# Designing a nanobody against ribonuclease VapC

Target, ribonuclease VapC from Mycobacteriaceae: MRCVDVNVLVYAHRADMPEHQAYRGLLEDLANAEEPLGLPDAVCSGFLRVMTNRRVFSVPSPAGEVWQAIDSLLTAPAVMRLRAGERHWSLFRRLVDEAGVTGNDIADAYLAAYAVENNATWLSADRGFSRFRGLRYRHPLD

Starting nanobody (numbered sequentially, not by an antibody scheme): QVQLQESGGGLVQPGGSLRLSCAASGTIKSSFLLGWYRQAPGKERELVASISILGNTDYAESVEGRFTISRDNVKNTLYLQMNSLKPEDTAMYYCRDDIKGSWGQGTQVTVSS

Folding the sequences together gives this model.
Amino acid sequence: MRCVDVNVLVYAHRADMPEHQAYRGLLEDLANAEEPLGLPDAVCSGFLRVMTNRRVFSVPSPAGEVWQAIDSLLTAPAVMRLRAGERHWSLFRRLVDEAGVTGNDIADAYLAAYAVENNATWLSADRGFSRFRGLRYRHPLD
Amino acid sequence: QVQLQESGGGLVQPGGSLRLSCAASGTIKSSFLLGWYRQAPGKERELVASISILGNTDYAESVEGRFTISRDNVKNTLYLQMNSLKPEDTAMYYCRDDIKGSWGQGTQVTVSS
Repeated sequence: MRCVDVNVLVYAHRADMPEHQAYRGLLEDLANAEEPLGLPDAVCSGFLRVMTNRRVFSVPSPAGEVWQAIDSLLTAPAVMRLRAGERHWSLFRRLVDEAGVTGNDIADAYLAAYAVENNATWLSADRGFSRFRGLRYRHPLD
Repeated sequence: QVQLQESGGGLVQPGGSLRLSCAASGTIKSSFLLGWYRQAPGKERELVASISILGNTDYAESVEGRFTISRDNVKNTLYLQMNSLKPEDTAMYYCRDDIKGSWGQGTQVTVSS
């Protein structure tokens, strides 16, 4: 299983983003592969938050369009929705403590716990995720 | 393990210039929205300037035309160029990732005659 961070979804869905074409192609390949693509609920929430933010985009995406993009992605053959399972909370706590993250960096441990719980490779443009022991992190374009 | 770290503050005369820097380990290049904030003694923190990953900038009215925010994604650094400094600009200056809500530890700017 592979999981994608918010930045992968944003880059793939906005033509004005750097490296958009590469991320669009990657997301299409992931969604149509044999290997499952896990889509955490928290990643979908973050995707909505960034896409609709007028401080990020001068012409933000309407929330309805972002919901349609999520719905379309969830119909793809390899894509499955991920919820926090019974192990997520204890894995989250372990990732926080072992990496020594504090403040808003705790949110990265929360996302990483989805990938660890599901034995997934975590794909993020944020190389800061390499700090988490037990997380199989890869940069999406490496 | 400070994810954001400010530098470049100091003591300067009115009309002078300073350049603040904010270094981040591995996060600023992928950050959708970054900002500079300031807090004077006994006042609340206020947004000074922000810059998106696309280069969209916003400035507080009190600094517009005097301050310039910029980001260097290769050096993974956020900058604030402060020109024509006034005593009212005296504050602790913080960088922030406005999407993640992460703060730096701050750098002091003092403008005195």

All structures and binding effects here are computational predictions, not experimental measurements.

## Mutant 1

Is a colleague right to expect the binder mutations Ser50Lys + Leu54Asn to weaken binding relative to the reference, the best design so far?

Prediction: Yes, greatly. No reliable pose emerges. In the reference, Ser50 grazes target Arg55, which could repel lysine. Leu54, in CDR2, rests on target Asp16, Met17 and Phe57, a partly greasy patch that probably suits asparagine less.

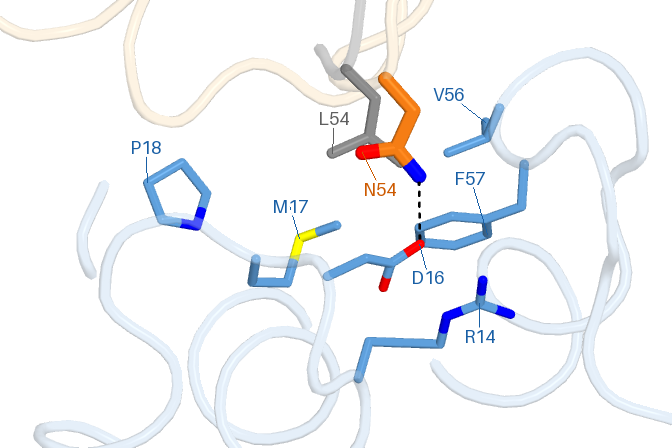
Leu54Asn near target Asp16, Met17 and Phe57, with the old side chain gray, the new orange and target residues blue. Each close-up shows one of several predicted models, with close polar atoms joined by dashes; the discussion ignores those that don't recur across predictions.

## Mutant 2

Does Ser30Gly + Leu54Asp give better affinity than the reference?

Prediction: No, poorer affinity. The pose is uncertain. Glycine removes a CDR1 side chain that brushes target Tyr11, Ala125 and Asp126, while aspartate may be repelled by target Asp16.

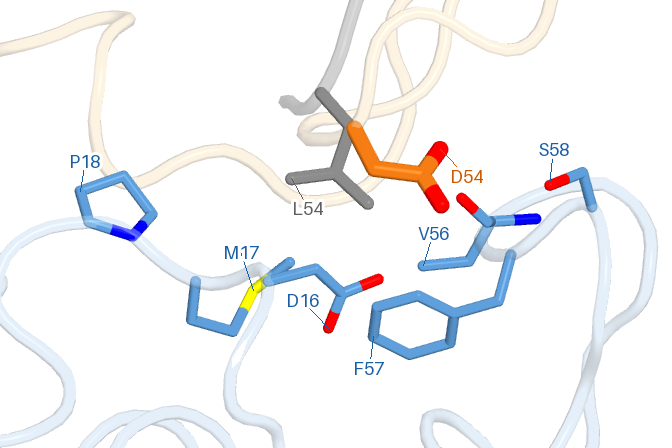
Leu54Asp near target Asp16, Met17 and Phe57.

## Mutant 3

Would Gly26Thr + Phe32Leu + Ser52Arg be worth keeping?

Prediction: No, binding declines sharply. No dependable pose remains. Gly26 is peripheral, but Phe32 packs against target Asn7, Val10, Tyr11, Met17, Val50 and Val56, a pocket leucine may underfill. Arginine probably cannot reproduce Ser52's hydrogen bond to the target Val56 backbone.

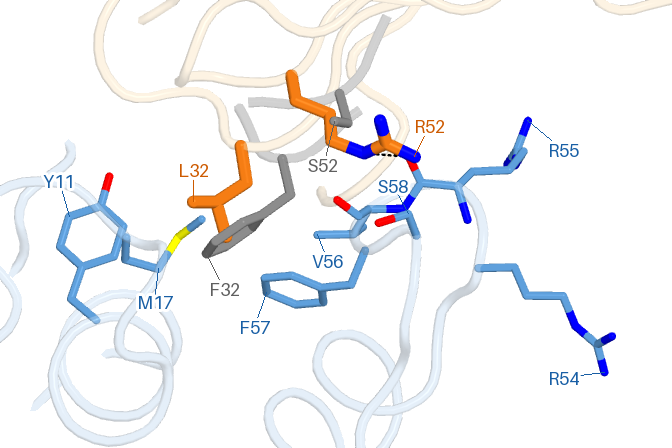
Phe32Leu and Ser52Arg near target Tyr11, Met17 and Val56.

## Mutant 4

Is Lys29Glu + Asp58Glu a gain, a loss or neutral for binding?

Prediction: A gain. Neither original residue holds a steady contact. Glu29 makes a backbone hydrogen bond with target Tyr11, and Glu58 forms a salt bridge with target Arg55, plausibly through its longer reach. This mutant becomes the reference.

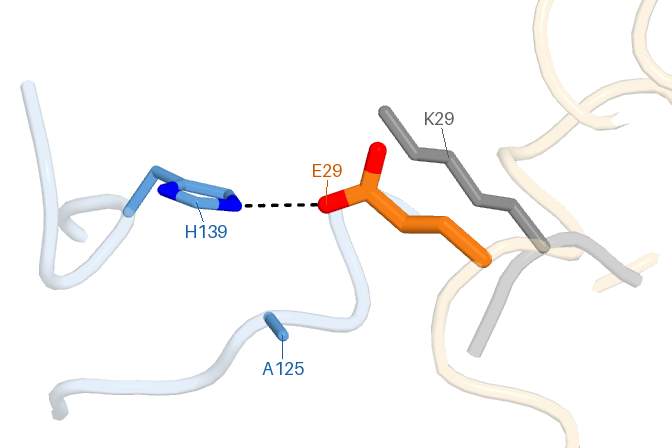
Lys29Glu near target Ala125 and His139.

## Mutant 5

What is the call on Ser30Thr + Phe32Leu + Gly55Val: keep, cut or indifferent?

Prediction: Cut; binding worsens greatly. The model finds no convincing pose. Ser30 lies against target Ala125 and Asp126, and Gly55 has no steady partner. Phe32Leu recurs from mutant 3, casting suspicion on the loss of the aromatic ring, although valine could also strain CDR2.

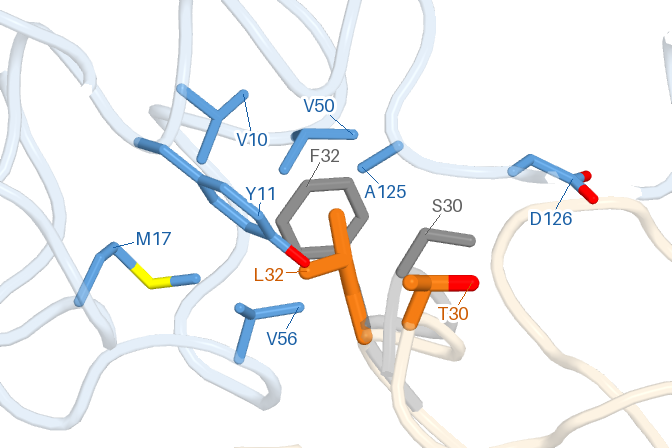
Phe32Leu and Ser30Thr near target Val10, Val50, Ala125 and Asp126.

## Mutant 6

Does Leu54Val + Asp98Glu compromise binding?

Prediction: No, it improves binding. Val54 still packs on target Asp16, Met17 and Phe57, and Glu98 in CDR3 preserves the salt bridge to target Arg55. Binder Asn56 shifts its hydrogen bond from the target's Val56 backbone to Arg55's. These similar contacts do not clearly explain the gain. Both mutations join the reference.

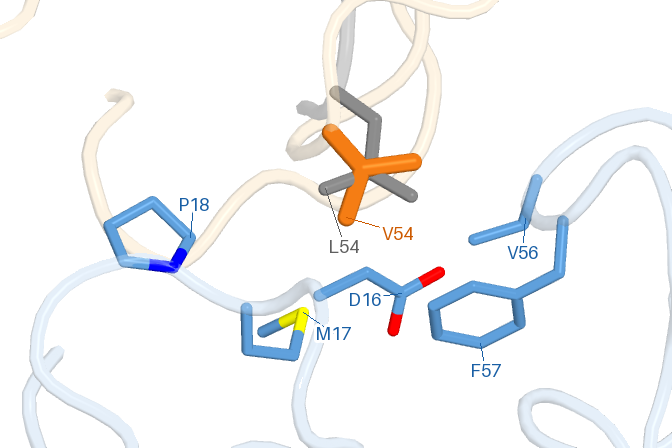
Leu54Val near target Asp16, Met17 and Phe57.

## Mutant 7

Is it true that Ile28Leu + Ser30Thr + Ile99Leu should bind more poorly?

Prediction: No, it binds more strongly. Position 28 stays without a steady contact, Thr30 keeps serine's partners, and Leu99 gives up a backbone hydrogen bond to target Arg49. Binder Phe32 gains target Tyr11 as Ile53 loses it, but the cause of the improvement is unclear. All three mutations carry forward.

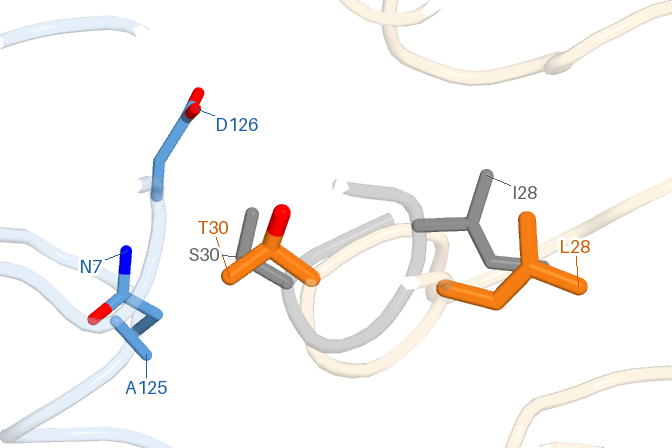
Ser30Thr and Ile28Leu, with target Asn7, Ala125 and Asp126.

## Mutant 8

Does Glu29Lys + Val54Leu + Glu58Asp raise affinity?

Prediction: No, affinity is far poorer. These reversions remove Glu29's hydrogen bonds with target Tyr11 and His139, position 54's contact with target Met17, and Glu58's salt bridge to target Arg55. The glutamates' polar contacts therefore seem valuable.

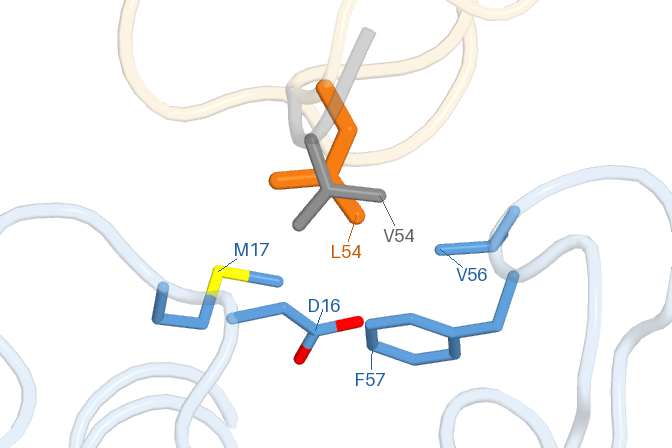
Val54Leu near target Asp16, Met17 and Phe57.

## Mutant 9

Is Leu33Asn + Leu99Ala worth adopting?

Prediction: No, binding falls steeply. The pose becomes unreliable. Leu33 packs against target Arg55, and Leu99 lightly touches target Arg49, Val50, Asn53 and Val56. Both replacements offer less nonpolar surface, probably leaving this region poorly covered.

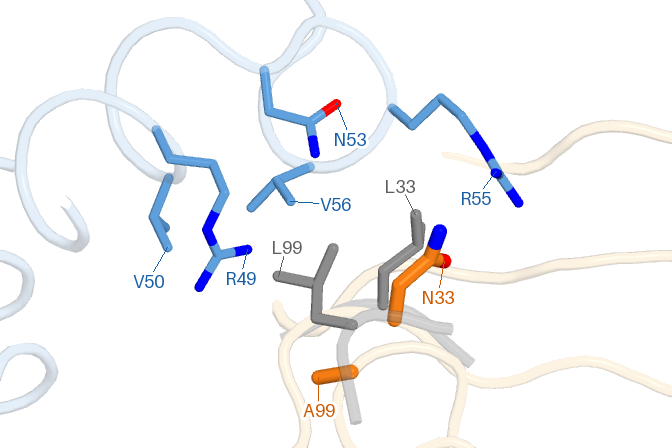
Leu99Ala and Leu33Asn near target Val50, Arg55 and Val56.

## Mutant 10

How should Glu29Gln + Leu99Phe be labelled: gain, loss or neutral?

Prediction: Loss. Phe99 packs more fully against target Arg49, Val50, Asn53 and Val56, but binder Phe32 loses target Tyr11 and Met17. Neutral Gln29 also lacks glutamate's hydrogen bonds. Extra packing at one spot apparently fails to repay these losses.

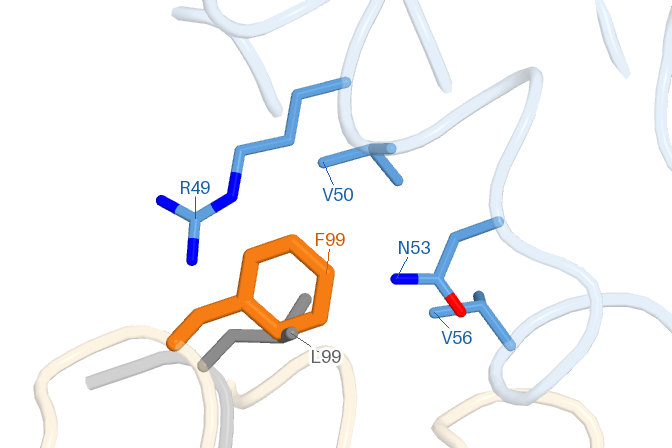
Leu99Phe near target Arg49, Val50, Asn53 and Val56.

## Mutant 11

Keep, cut or indifferent on Thr30Ile + Asn56Thr?

Prediction: Cut; binding worsens. Ile30 leaves threonine's polar-rimmed spot on target Asn7, Ala125 and Asp126, and neighboring Glu29 loses its hydrogen bonds. Thr56 bonds to the target backbone at Val56 and Ser58 instead of Arg54 and Arg55. A displaced CDR1 may be the main cost.

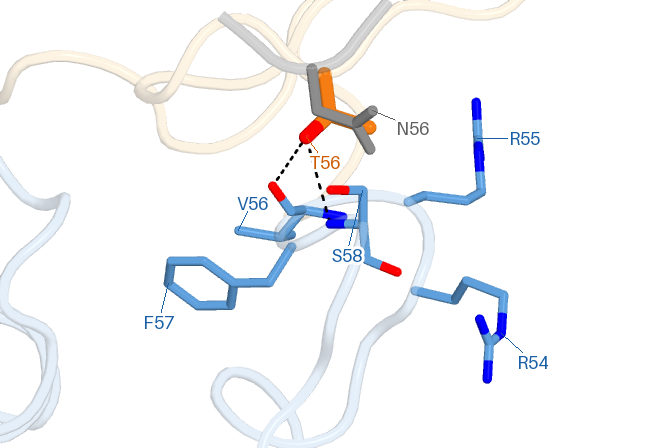
Asn56Thr beside target Arg54 through Ser58.

## Mutant 12

Does Thr30Lys + Leu99Gln + Lys100His impair binding?

Prediction: Yes, severely. Lys30 forms a salt bridge with target Asp126, but His100 loses the one Lys100 made there. Gln99 only grazes target Asn104, and binder Glu29 again loses its hydrogen bonds, suggesting that position 30 has little room for bulk.

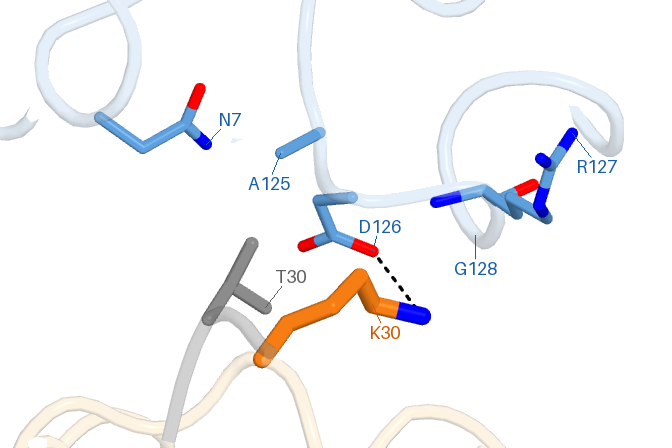
Thr30Lys near target Asn7, Ala125 and Asp126.

## Mutant 13

A colleague expects weaker binding from Glu29Lys + Gly101Thr. Does the model agree?

Prediction: Yes, binding is much weaker. Lys29 merely brushes target Tyr11, lacking glutamate's bonds to it and His139. Thr101 loses glycine's backbone hydrogen bond to target Asn104, perhaps because a branched side chain restricts the loop.

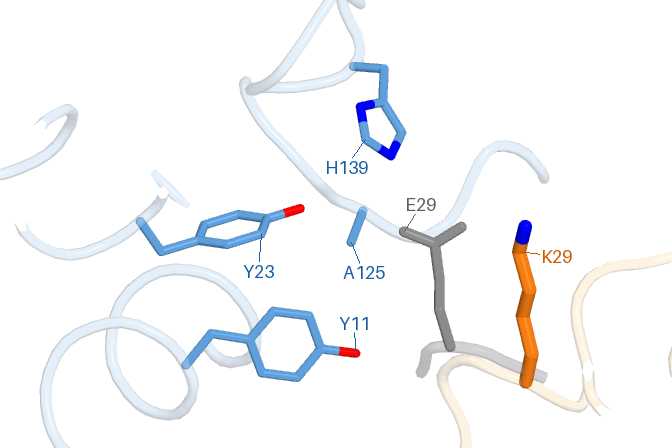
Glu29Lys near target Tyr11, Ala125 and His139.

## Mutant 14

Does Leu33Asp + Val54Asn + Glu58Asp offer better affinity?

Prediction: No, far poorer affinity. No trustworthy pose is found. Polar groups replace the nonpolar side chains resting on target Arg55 and on Met17 and Phe57. Shortening Glu58 probably forfeits its salt bridge too, as in mutant 8.

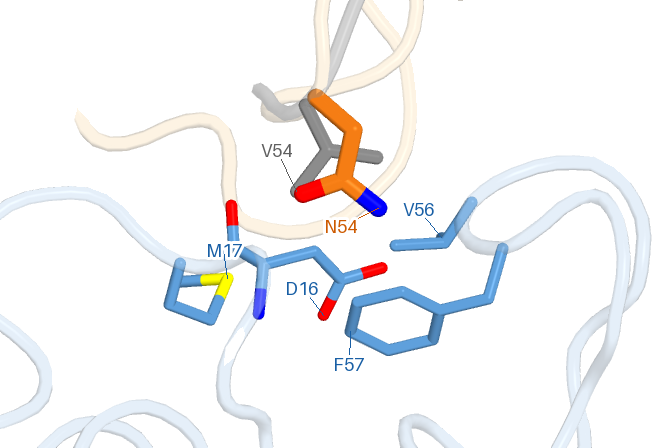
Val54Asn, laid onto the reference pose, near target Asp16, Met17 and Phe57.

## Mutant 15

Would Phe32Asn + Leu99Val earn a place in the design?

Prediction: No, binding declines sharply. Asn32 only skims target Val50 and Val56, largely vacating phenylalanine's pocket, and binder Glu29 loses its hydrogen bonds. Val99 gains a backbone hydrogen bond with target Asn104, apparently little compensation for the missing hydrophobic anchor.

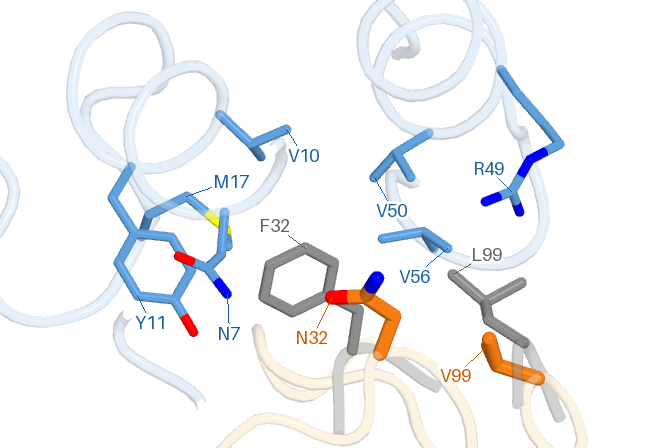
Phe32Asn and Leu99Val near target Val10, Tyr11, Val50 and Val56.

## Mutant 16

Gain, loss or neutral for Thr30Ser + Lys100His?

Prediction: Gain. Ser30 still packs on target Ala125 and Asp126, while His100 gives up lysine's bonds to target Asn104 and Asp126. The benefit may be indirect: binder Glu29 gains a salt bridge to target Arg127, Leu33 reaches target Val56, and Gln1 hydrogen-bonds with target Asp126. This mutant becomes the reference.

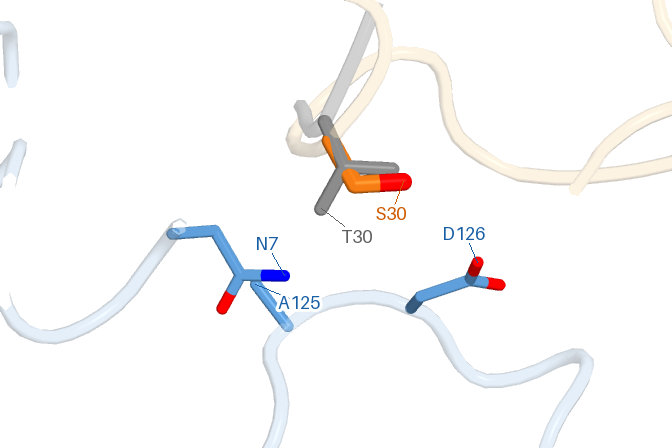
Thr30Ser near target Asn7, Ala125 and Asp126.

## Mutant 17

What is the verdict on Glu29Leu + Asn56Leu: keep, cut or indifferent?

Prediction: Cut; binding is much worse. Leu29 retains the backbone bond with target Tyr11 but loses His139 and Arg127. Leu56 packs on target Phe57 and Ser58, yet cannot supply asparagine's hydrogen bonds to the target backbone. Both positions seem to need polar side chains.

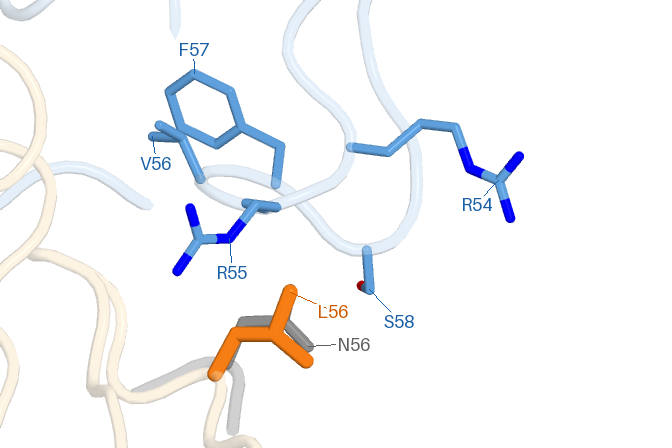
Asn56Leu beside target Arg54 through Ser58.

## Mutant 18

Does Leu33Phe + Gly101Ala compromise binding?

Prediction: Yes, heavily. The pose cannot be placed with confidence. Phenylalanine may be too bulky for Leu33's spot against target Arg55 and Val56, and alanine may disturb Gly101's backbone hydrogen bond to target Asn104.

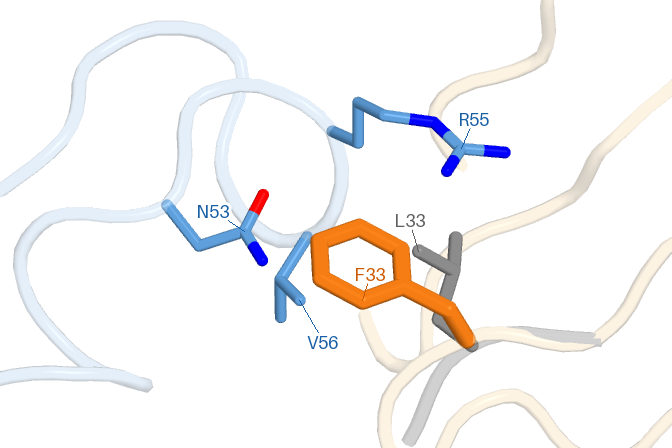
Leu33Phe, laid onto the reference pose, near target Asn53, Arg55 and Val56.

## What this target wants

Mutant 16 is the overall best, with a confidently modelled interface and predicted binding far better than the start's. It carries Ile28Leu + Lys29Glu + Leu54Val + Asp58Glu + Asp98Glu + Ile99Leu + Lys100His.

Final sequence: QVQLQESGGGLVQPGGSLRLSCAASGTLESSFLLGWYRQAPGKERELVASISIVGNTEYAESVEGRFTISRDNVKNTLYLQMNSLKPEDTAMYYCRDELHGSWGQGTQVTVSS

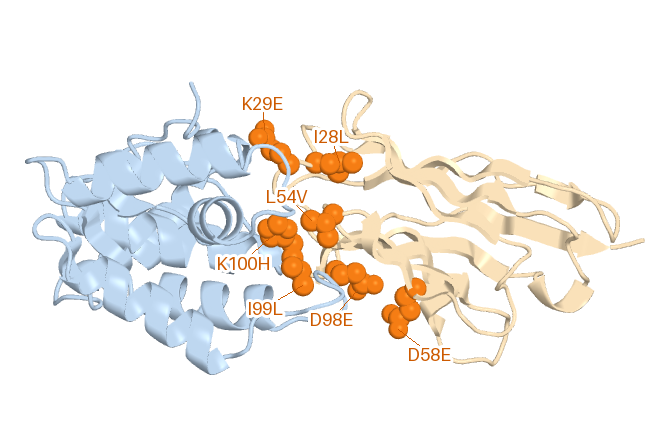
The final complex, with the target pale blue, the binder pale orange and side chains that differ from the start as orange spheres.

Every mutant combines mutations, so preferences at single positions are inferences. The predictions favor a nonpolar core on the binder: aromatic Phe32 against target Val10, Tyr11, Met17 and Val50, Leu33 against target Arg55 and Val56, Val54 against target Met17 and Phe57, and Leu99 near target Val50.

Around that core, they favor Glu29 facing target Arg127 and His139, and Glu58 and Glu98 pairing with target Arg55. Binder Ser52 and Asn56 supply hydrogen bonds to the backbone of the target's Arg54 to Val56 stretch, while a small residue at 30 and glycine at 101 appear to let the loops sit close.

The predictions argue against shrinking Phe32, placing polar residues at 33 or 54, removing the charge of Glu29, shortening Glu58, and adding bulk at 30, 33 or 101.